Student: How does an antibody grip a site that mixes greasy side chains with a glycine tail offering only backbone? The target is the molybdopterin synthase sulfur carrier subunit from Leeuwenhoekiella aequorea.

Target: MTITLKYFGQLAEVFETSEETRDLENINVTDLIKEISSGYDLDHIPYQIAVNQRIIDCNEQVNLNDGDTLALLPPFAGG

Starting antibody Fv: VH: EVQLQQSGPELVKPGASVKISCKTSGYTFTDHSLYWVKQSLGKSLEWIGGNLLGIDILTYKQFFKGKATLTVDKSSSTAYMELRSLTSEDSAVYYCARNLGKDKNAMDFWGQGTSVTVSS VL: DIVMTQSQKFMSTSVGDRVSVTCKSSQNVMNNVAWYQQKPGQSPKALIYSASNRLSGVPDHFTGSGSGTDFTLTISNVQSADLAEYFCQQTLLHPWTFGGGTKLEIK

Co-folded model of the target and the binder:
């Protein structure tokens, strides 16, 4: 399945892009975050996660589907 | 002059729905996130959620995801909150408020509030 | 959810006094705290953003301080117009959360 990743604010600077796509097998949000954050130090950067333009709870187990968008949002995103 | 004008008070029966409007003026609607806040008698302010209008993302406090539906009409610079399946616990004053923006977070302008009273 | 605690629900003071309203967060929120004033029958009014910055038009006898988990709104030279309820709010992560409020009474 193909997932679009969007990075806002300082997260776009860390990942050196504002958007990328990944071809993945069945995965939930928690495992995808672990995978994409490998090799980056995100522990000191607060962020929230949105799936398909809705922010999800940090305790939510969300499985991703083909064509889904996952966004990483710093505290000031959206104005 | 920034203004957020809310629709008038609602007196409704249990089980009904209401739709509160928040018409904004005096600024560019999509430059500022817009949030909704509940204030029940004897309770503090409770953040419901909102629309991050600059990036078109919705955010809800988990408790309200089955209760409130947040929408906007960008052509009229108006935000809406629909509350469904009303009970007496939904009786409150509901505010819309905009975010300060420009890398700063505070609700700098508030609507006048909409009183919702649920009674049998 | 991040819990914001205002341990004093009521405070009494006199005109001319200095009073401090405290707020504690359940986790580090850095400087992501706002303060609001709500007078009886009115909508809340924002006073402070980012822990210590006054919004435009807010009198300079309101001072915000703190970082991390401990935050204070100081009202110097209290005036009768300062009779209100004061709320802190964390703005680090959604859901944004408010403290329980502190009602300031003038003796």
């Amino acid at each position: 399945m193909t997932i679009t990743l969007k990075y806002f604010g300082q997260l776009a600077e860390v990942f050196e892009t504002s958007e990328e796509t990944r071809d993945l097998e069945n995965i939930n949000v928690t495992d995808l975050i672990k995978e994409i954050s490998s090799g980056y130090d995100l522990d000191h950067i607060p962020y929230q996660i949105a799936v398909n333009q809705r922010i999800i709870d940090c305790n939510e187990q969300v499985n991703l589907n083909d064509g889904d968008t996952l966004a990483l949002l710093p505290p000031f995103a959206g104005g | 002059e920034v203004q957020l004008q809310q629709s008038g008070p609602e007196l409704v029966k249990p089980g009904a729905s209401v739709k509160i409007s928040c018409k904004t003026s005096g600024y560019t609607f999509t430059d500022h996130s817009l949030y909704w806040v509940k204030q029940s008698l004897g309770k503090s302010l409770e953040w419901i959620g909102g629309n991050l209008l600059g990036i078109d993302i919705l955010t809800y406090k988990q408790f309200f995801k089955g209760k409130a539906t947040l929408t906007v009409d960008k052509s009229s610079s108006t935000a809406y909150m629909e509350l469904r399946s009303l009970t007496s616990e939904d009786s409150a004053v509901y505010y819309c408020a905009r975010n300060l923006g420009k890398d700063k977070n505070a609700m700098d302008f508030w609507g006048q509030g909409t009183s919702v009273t649920v009674s049998s | 959810d991040i819990v914001m605690t205002q341990s004093q629900k009521f405070m009494s003071t006199s005109v001319g006094d200095r009073v401090s309203v405290t707020c504690k967060s359940s986790q580090n929120v850095m400087n992501n705290v706002a303060w609001y004033q709500q007078k009886p029958g009115q909508s809340p009014k924002a006073l402070i953003y980012s822990a210590s910055n006054r919004l435009s038009g807010v009198p300079d006898h309101f001072t915000g301080s703190g970082s991390g988990t401990d935050f204070t709104l100081t009202i110097s030279n209290v005036q009768s117009a300062d009779l209100a309820e004061y709320f802190c709010q964390q703005t680090l992560l959604h859901p944004w959360t408010f403290g329980g409020g502190t009602k300031l009474e003038i003796k």

Tutor: With nonpolar packing and hydrogen bonds. All structures and outcomes here are computed predictions, not measurements. Numbering is sequential along each chain; antibody residues are marked heavy or light, and the rest are the target's.

Student: Give me a call on tryptophan in place of heavy Leu52 with leucine in place of heavy Ile57: keep, cut, or indifferent?

Tutor: Cut; predicted binding worsens sharply. In CDR-H2, heavy Leu52 grazes Ala77 and Gly78, while heavy Ile57 packs against Ala50, Gln53, Ile55 and Leu73. The mutant has no reliable pose, so neither change can be singled out.

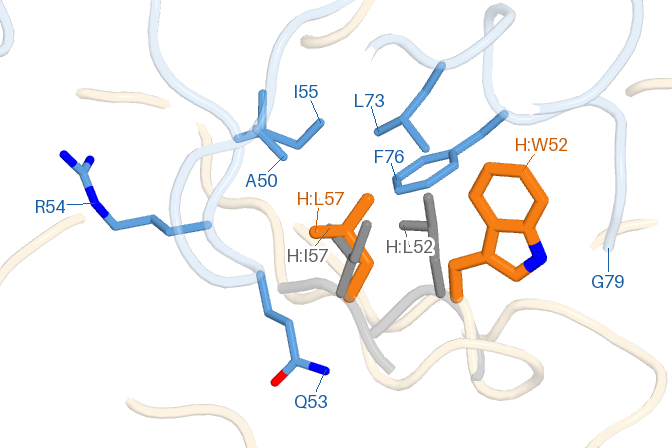
Heavy Leu52 to tryptophan and Ile57 to leucine near target Ile55, Leu73 and Gly79, with old side chains gray, new ones orange and target residues blue. Here and below, any dashes link polar atoms that lie close in one sampled model; the text follows the consensus of the predictions, so the two can differ.

Student: I'm tempted to drop valine in place of heavy Ile55 with phenylalanine in place of light His94. Would I miss a better binder?

Tutor: Yes, it is predicted to bind better and becomes the reference. Valine keeps Phe8 and Gly78 but releases Ala77. In CDR-L3, phenylalanine retains histidine's backbone hydrogen bond to Gln48 and its packing on Gln48 and target Ile55. A less polar ring may suit that spot, though either change could be responsible.

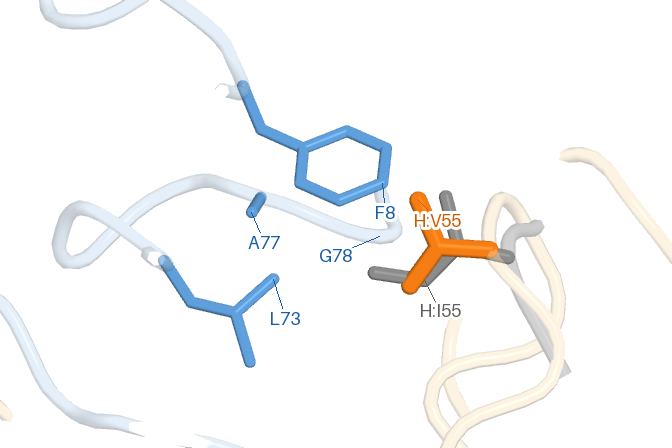
Heavy Ile55 to valine, with target Phe8, Ala77 and Gly78.

Student: What's the binding outcome of serine in place of heavy Asn99?

Tutor: A predicted reduction. This CDR-H3 asparagine hydrogen-bonds to the backbone of terminal Gly79; serine loses that bond, probably because it is too short.

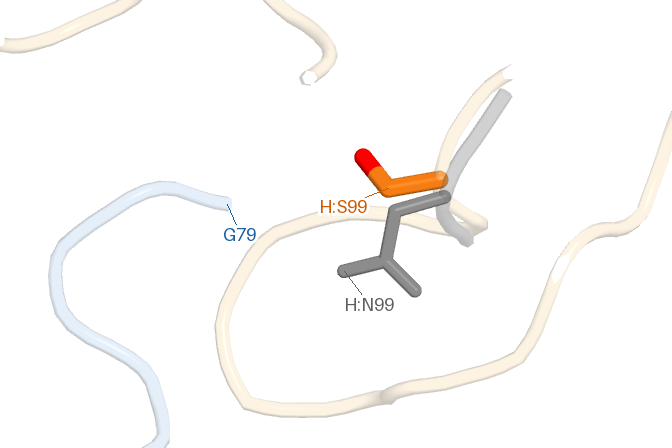
Heavy Asn99 to serine, with target Gly79.

Student: Would glutamate in place of heavy Asp103 bind better or worse than the reference?

Tutor: Neither; it is predicted to be about the same, so aspartate stays. Both acids rest against Phe76, suggesting the extra length matters little.

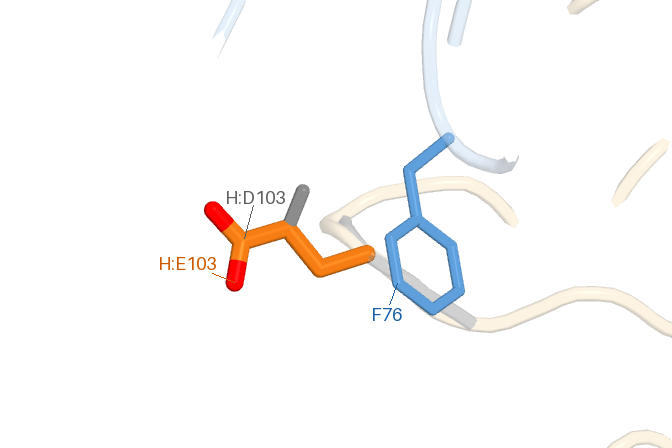
Heavy Asp103 to glutamate, with target Phe76.

Student: Keep or cut asparagine in place of both heavy Ser33 and heavy Lys104?

Tutor: Cut; modelled binding worsens. The CDR-H1 serine hydrogen-bonds to the backbone of Gly78 and Gly79. Those bonds vanish, as do heavy Asn99's bond to Gly79 and the lysine's faint touch on Phe76. Asparagine may crowd the tail, but the changes aren't separated.

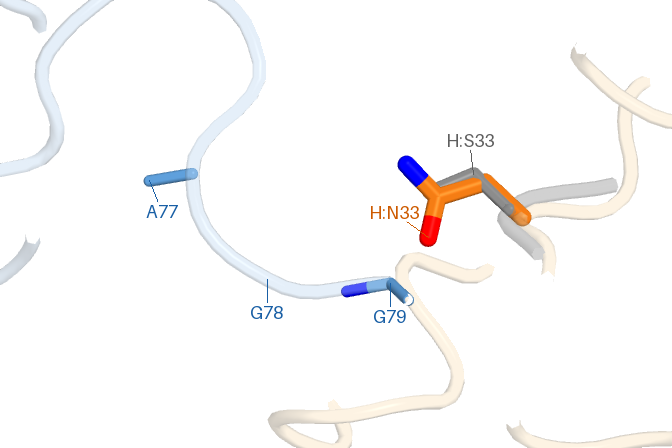
Heavy Ser33 to asparagine, with target Ala77, Gly78 and Gly79.

Student: Would I miss a better binder by dropping tyrosine in place of heavy Ser33 and Asp103, with threonine in place of heavy Asn99?

Tutor: No; predicted binding declines steeply, with no trustworthy pose. Two residues that bond to the tail are replaced together, plausibly removing its anchorage.

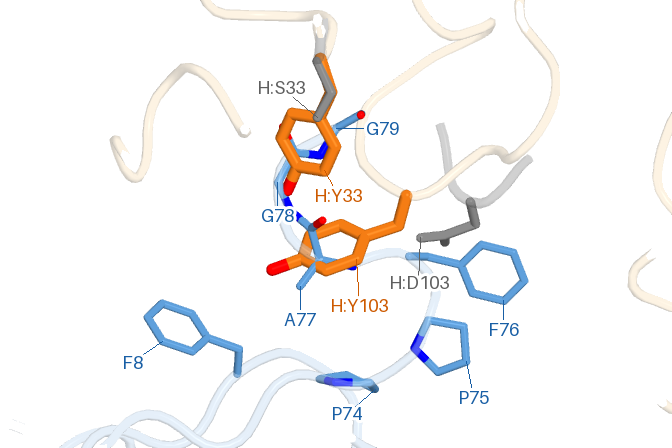
Heavy Ser33 and Asp103 to tyrosine, laid onto the reference pose, with target Phe76, Gly78 and Gly79.

Student: What comes of aspartate in place of heavy Gly101 with tryptophan in place of light Phe94?

Tutor: A reduction in predicted binding. Tryptophan keeps phenylalanine's contacts, and aspartate, like glycine, only brushes Gly79. Heavy Asn105 loses its packing on Phe76, but the contacts don't reveal which change hurts.

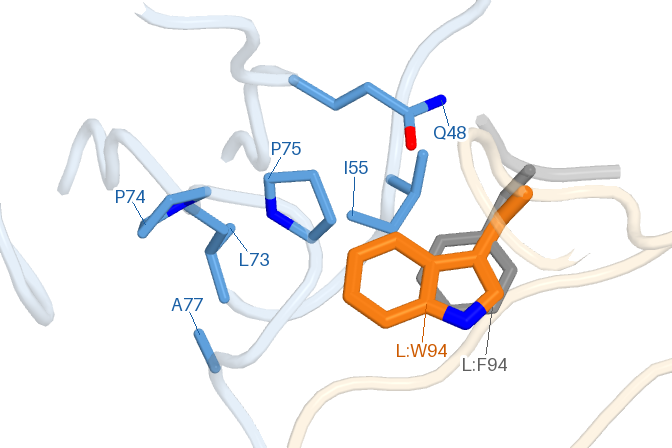
Light Phe94 to tryptophan, with target Gln48 and Ile55.

Student: Is leucine in place of light Asn32 better or worse?

Tutor: Better by prediction, making it the new reference. The CDR-L1 asparagine hardly reaches Phe76, whereas leucine packs against both Pro75 and Phe76. Covering those nonpolar rings with hydrocarbon likely explains the gain.

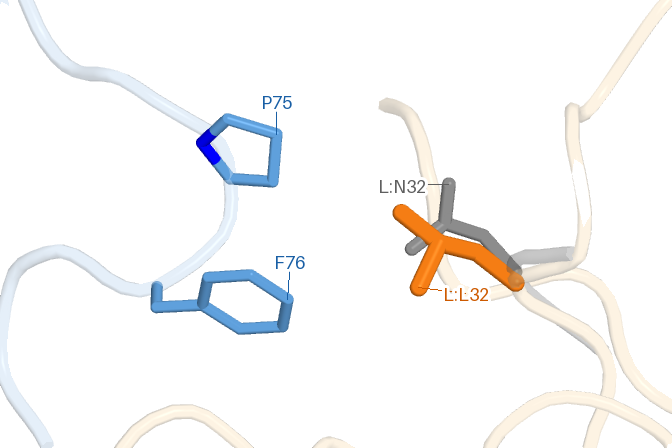
Light Asn32 to leucine, with target Pro75 and Phe76.

Student: Your call on proline in place of heavy Asn105, valine in place of light Leu32 and methionine in place of light Leu92?

Tutor: Cut; computed binding worsens. Proline loses asparagine's hydrogen bond to the Pro75 backbone, and the shorter valine reaches Phe76 but no longer Pro75. Methionine sits against Pro46 as leucine does. Weaker contact with Pro75 is a possible cause.

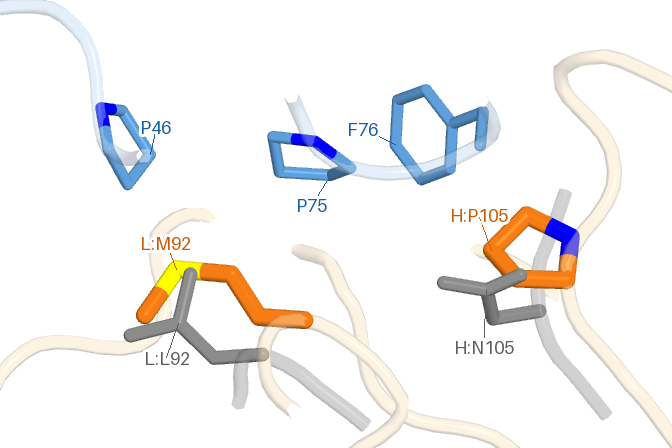
Light Leu92 to methionine and heavy Asn105 to proline, with target Pro46, Pro75 and Phe76.

Student: Suppose I drop glycine in place of heavy Asn105, phenylalanine in place of light Leu93 and tyrosine in place of light Phe94. Do I miss a better binder?

Tutor: Yes; it is expected to bind better, and the reference takes all three. Light Phe93 extends leucine's Gln48 contact to Pro46 and Tyr47. Tyrosine holds Gln48 but releases target Ile55. Glycine gives up the Pro75 bond, and light Thr91 and Trp96 replace heavy Asn105 and Asp103 against Phe76. Broader aromatic packing may help, though this mutant alone can't assign credit.

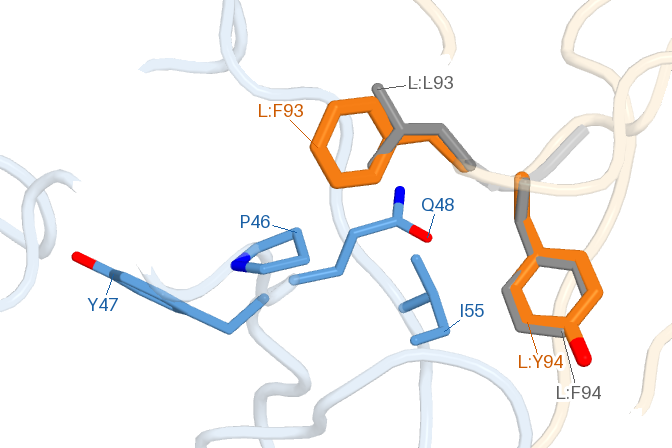
Light Leu93 to phenylalanine and Phe94 to tyrosine, with target Pro46, Tyr47, Gln48 and Ile55.

Student: What's the outcome of glycine in place of heavy Thr30, histidine in place of heavy Ser33 and tyrosine in place of heavy Leu52?

Tutor: A large predicted reduction, without a dependable pose. In the reference, the threonine and leucine skim Gly78 while the serine bonds to it. Two new rings there may leave the tail no room.

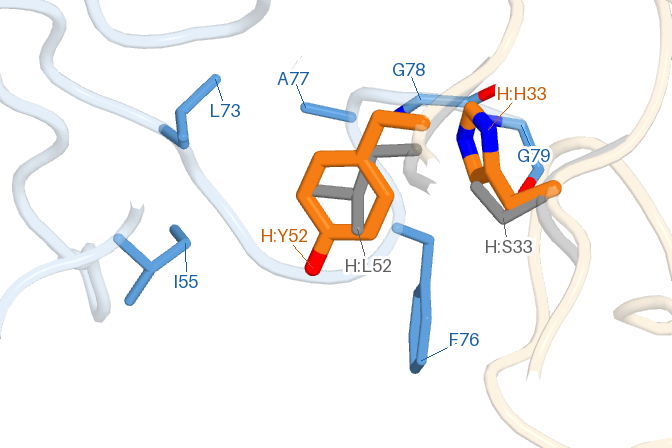
Heavy Ser33 to histidine and Leu52 to tyrosine, laid onto the reference pose, with target Ala77, Gly78 and Gly79.

Student: Would glutamate in place of heavy Val55 bind better or worse?

Tutor: Far worse than the reference, as modelled. Glutamate still meets Phe8, adds Ala77 and hydrogen-bonds to the Gly78 backbone, but heavy Gly54 loses its own bond to Gly78. Burying a charge against Phe8 probably costs more than the new contacts repay.

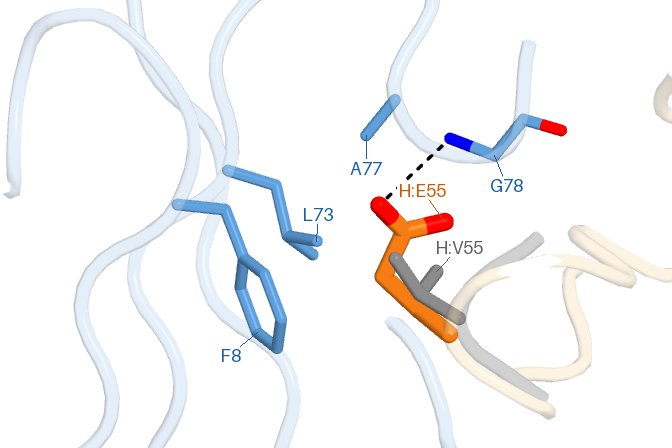
Heavy Val55 to glutamate, with target Phe8, Ala77 and Gly78.

Student: Keep, cut, or indifferent on asparagine in place of heavy Gly105?

Tutor: Indifferent; predicted binding is flat, so glycine stays. Asparagine and heavy Asp103 take Phe76 back from light Thr91 and Trp96, and light Tyr94 gains target Ile55. This reversal suggests the earlier gain comes from the light 93 and 94 pair.

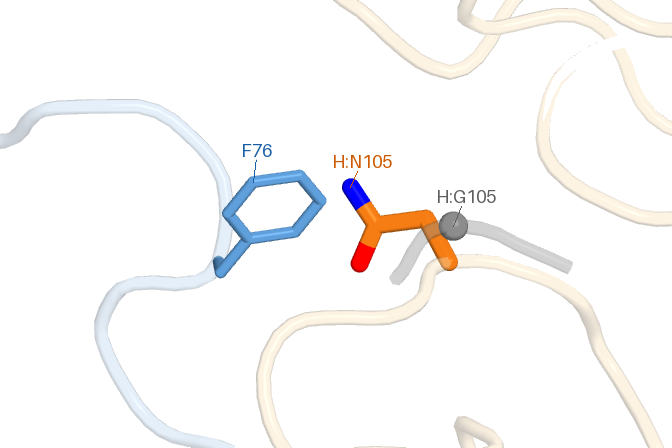
Heavy Gly105 to asparagine, with target Phe76.

Student: Would dropping valine in place of heavy Gly101, with leucine in place of light Phe93 and Tyr94, cost me a better binder?

Tutor: No; predicted binding falls greatly and the pose changes. Both leucines leave Gln48 for the stretch from Pro75 to Ala77, and valine has no lasting contact where glycine brushes Phe76 and Gly79. The rings may help position the antibody, though valine could also be responsible.

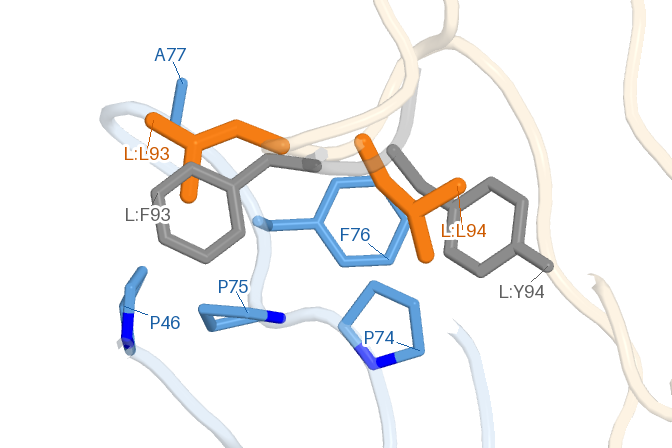
Light Phe93 and Tyr94 to leucine, with the old binder laid onto the new pose beside target Pro46, Pro75, Phe76 and Ala77.

Student: What results from glutamate in place of heavy Ser33 with serine in place of heavy Thr59?

Tutor: A large reduction in computed binding, in a different pose. Glutamate lies against Phe8 without serine's bonds to the tail, and heavy 59 loses its packing on target Ile55. The tail's terminal carboxylate may repel a nearby acid.

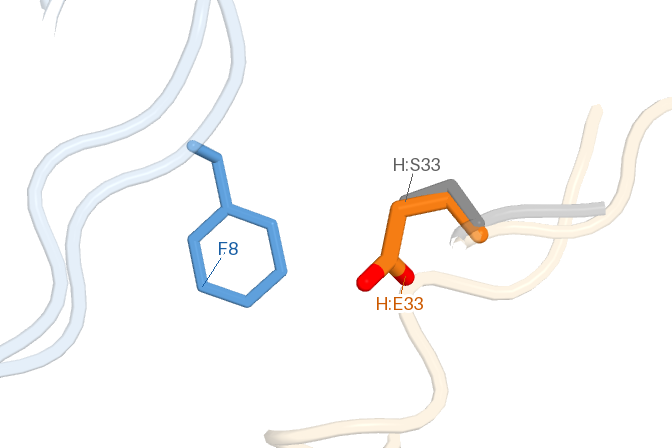
Heavy Ser33 to glutamate, with the old binder laid onto the new pose beside target Phe8.

Student: Is asparagine in place of heavy Gly105 with glycine in place of heavy Ala106 better or worse?

Tutor: Neither; the prediction is about level with the reference, which stands. Phe76 swaps partners as it does with asparagine alone, and heavy 106 has no stable target contact either way.

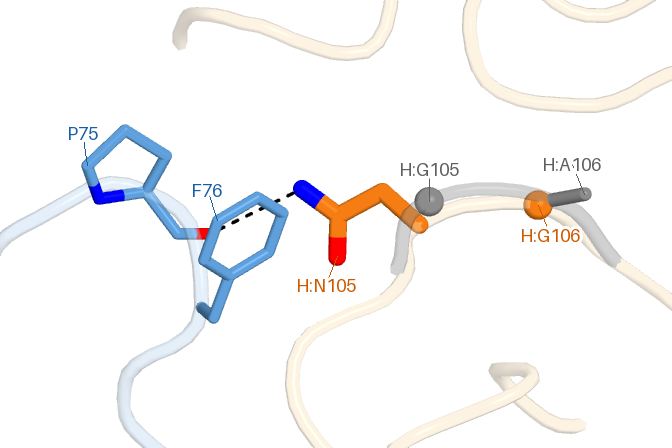
Heavy Gly105 to asparagine and Ala106 to glycine, with target Pro75 and Phe76.

Student: Which design is best overall?

Tutor: The one carrying heavy Val55 and Gly105 with light Leu32, Phe93 and Tyr94. It is predicted to bind far better than the start, with a confidently modelled interface.

Final sequence: VH: EVQLQQSGPELVKPGASVKISCKTSGYTFTDHSLYWVKQSLGKSLEWIGGNLLGVDILTYKQFFKGKATLTVDKSSSTAYMELRSLTSEDSAVYYCARNLGKDKGAMDFWGQGTSVTVSS VL: DIVMTQSQKFMSTSVGDRVSVTCKSSQNVMNLVAWYQQKPGQSPKALIYSASNRLSGVPDHFTGSGSGTDFTLTISNVQSADLAEYFCQQTLFYPWTFGGGTKLEIK

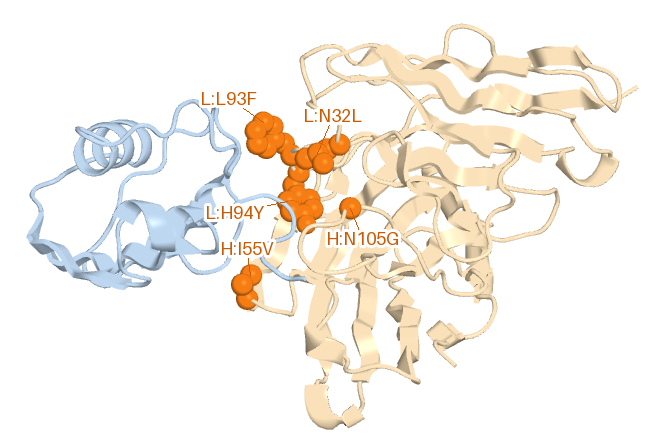
The final complex, with the target pale blue, the binder pale orange and side chains that differ from the start as orange spheres.

Student: So what does this target want?

Tutor: The predictions favor small polar partners for the glycine tail, heavy Ser33 and Asn99, supported by the heavy Gly54 backbone. In CDR-H2, they favor nonpolar heavy Val55 against Phe8 and retain heavy Ile57 against Ala50, target Ile55 and Leu73, with backbone bonds from heavy Asp56 and Leu58 alongside. On the light chain, they favor leucine at 32 over Pro75 and Phe76, and phenylalanine and tyrosine at 93 and 94 along Pro46 to Gln48. Heavy 103 accepts either acid, and heavy 105 glycine or asparagine.

They disfavor an acid at heavy 55 and serine at heavy 99. Larger residues at heavy 33, 52 or 101 also look worth avoiding, though each appears only alongside other changes.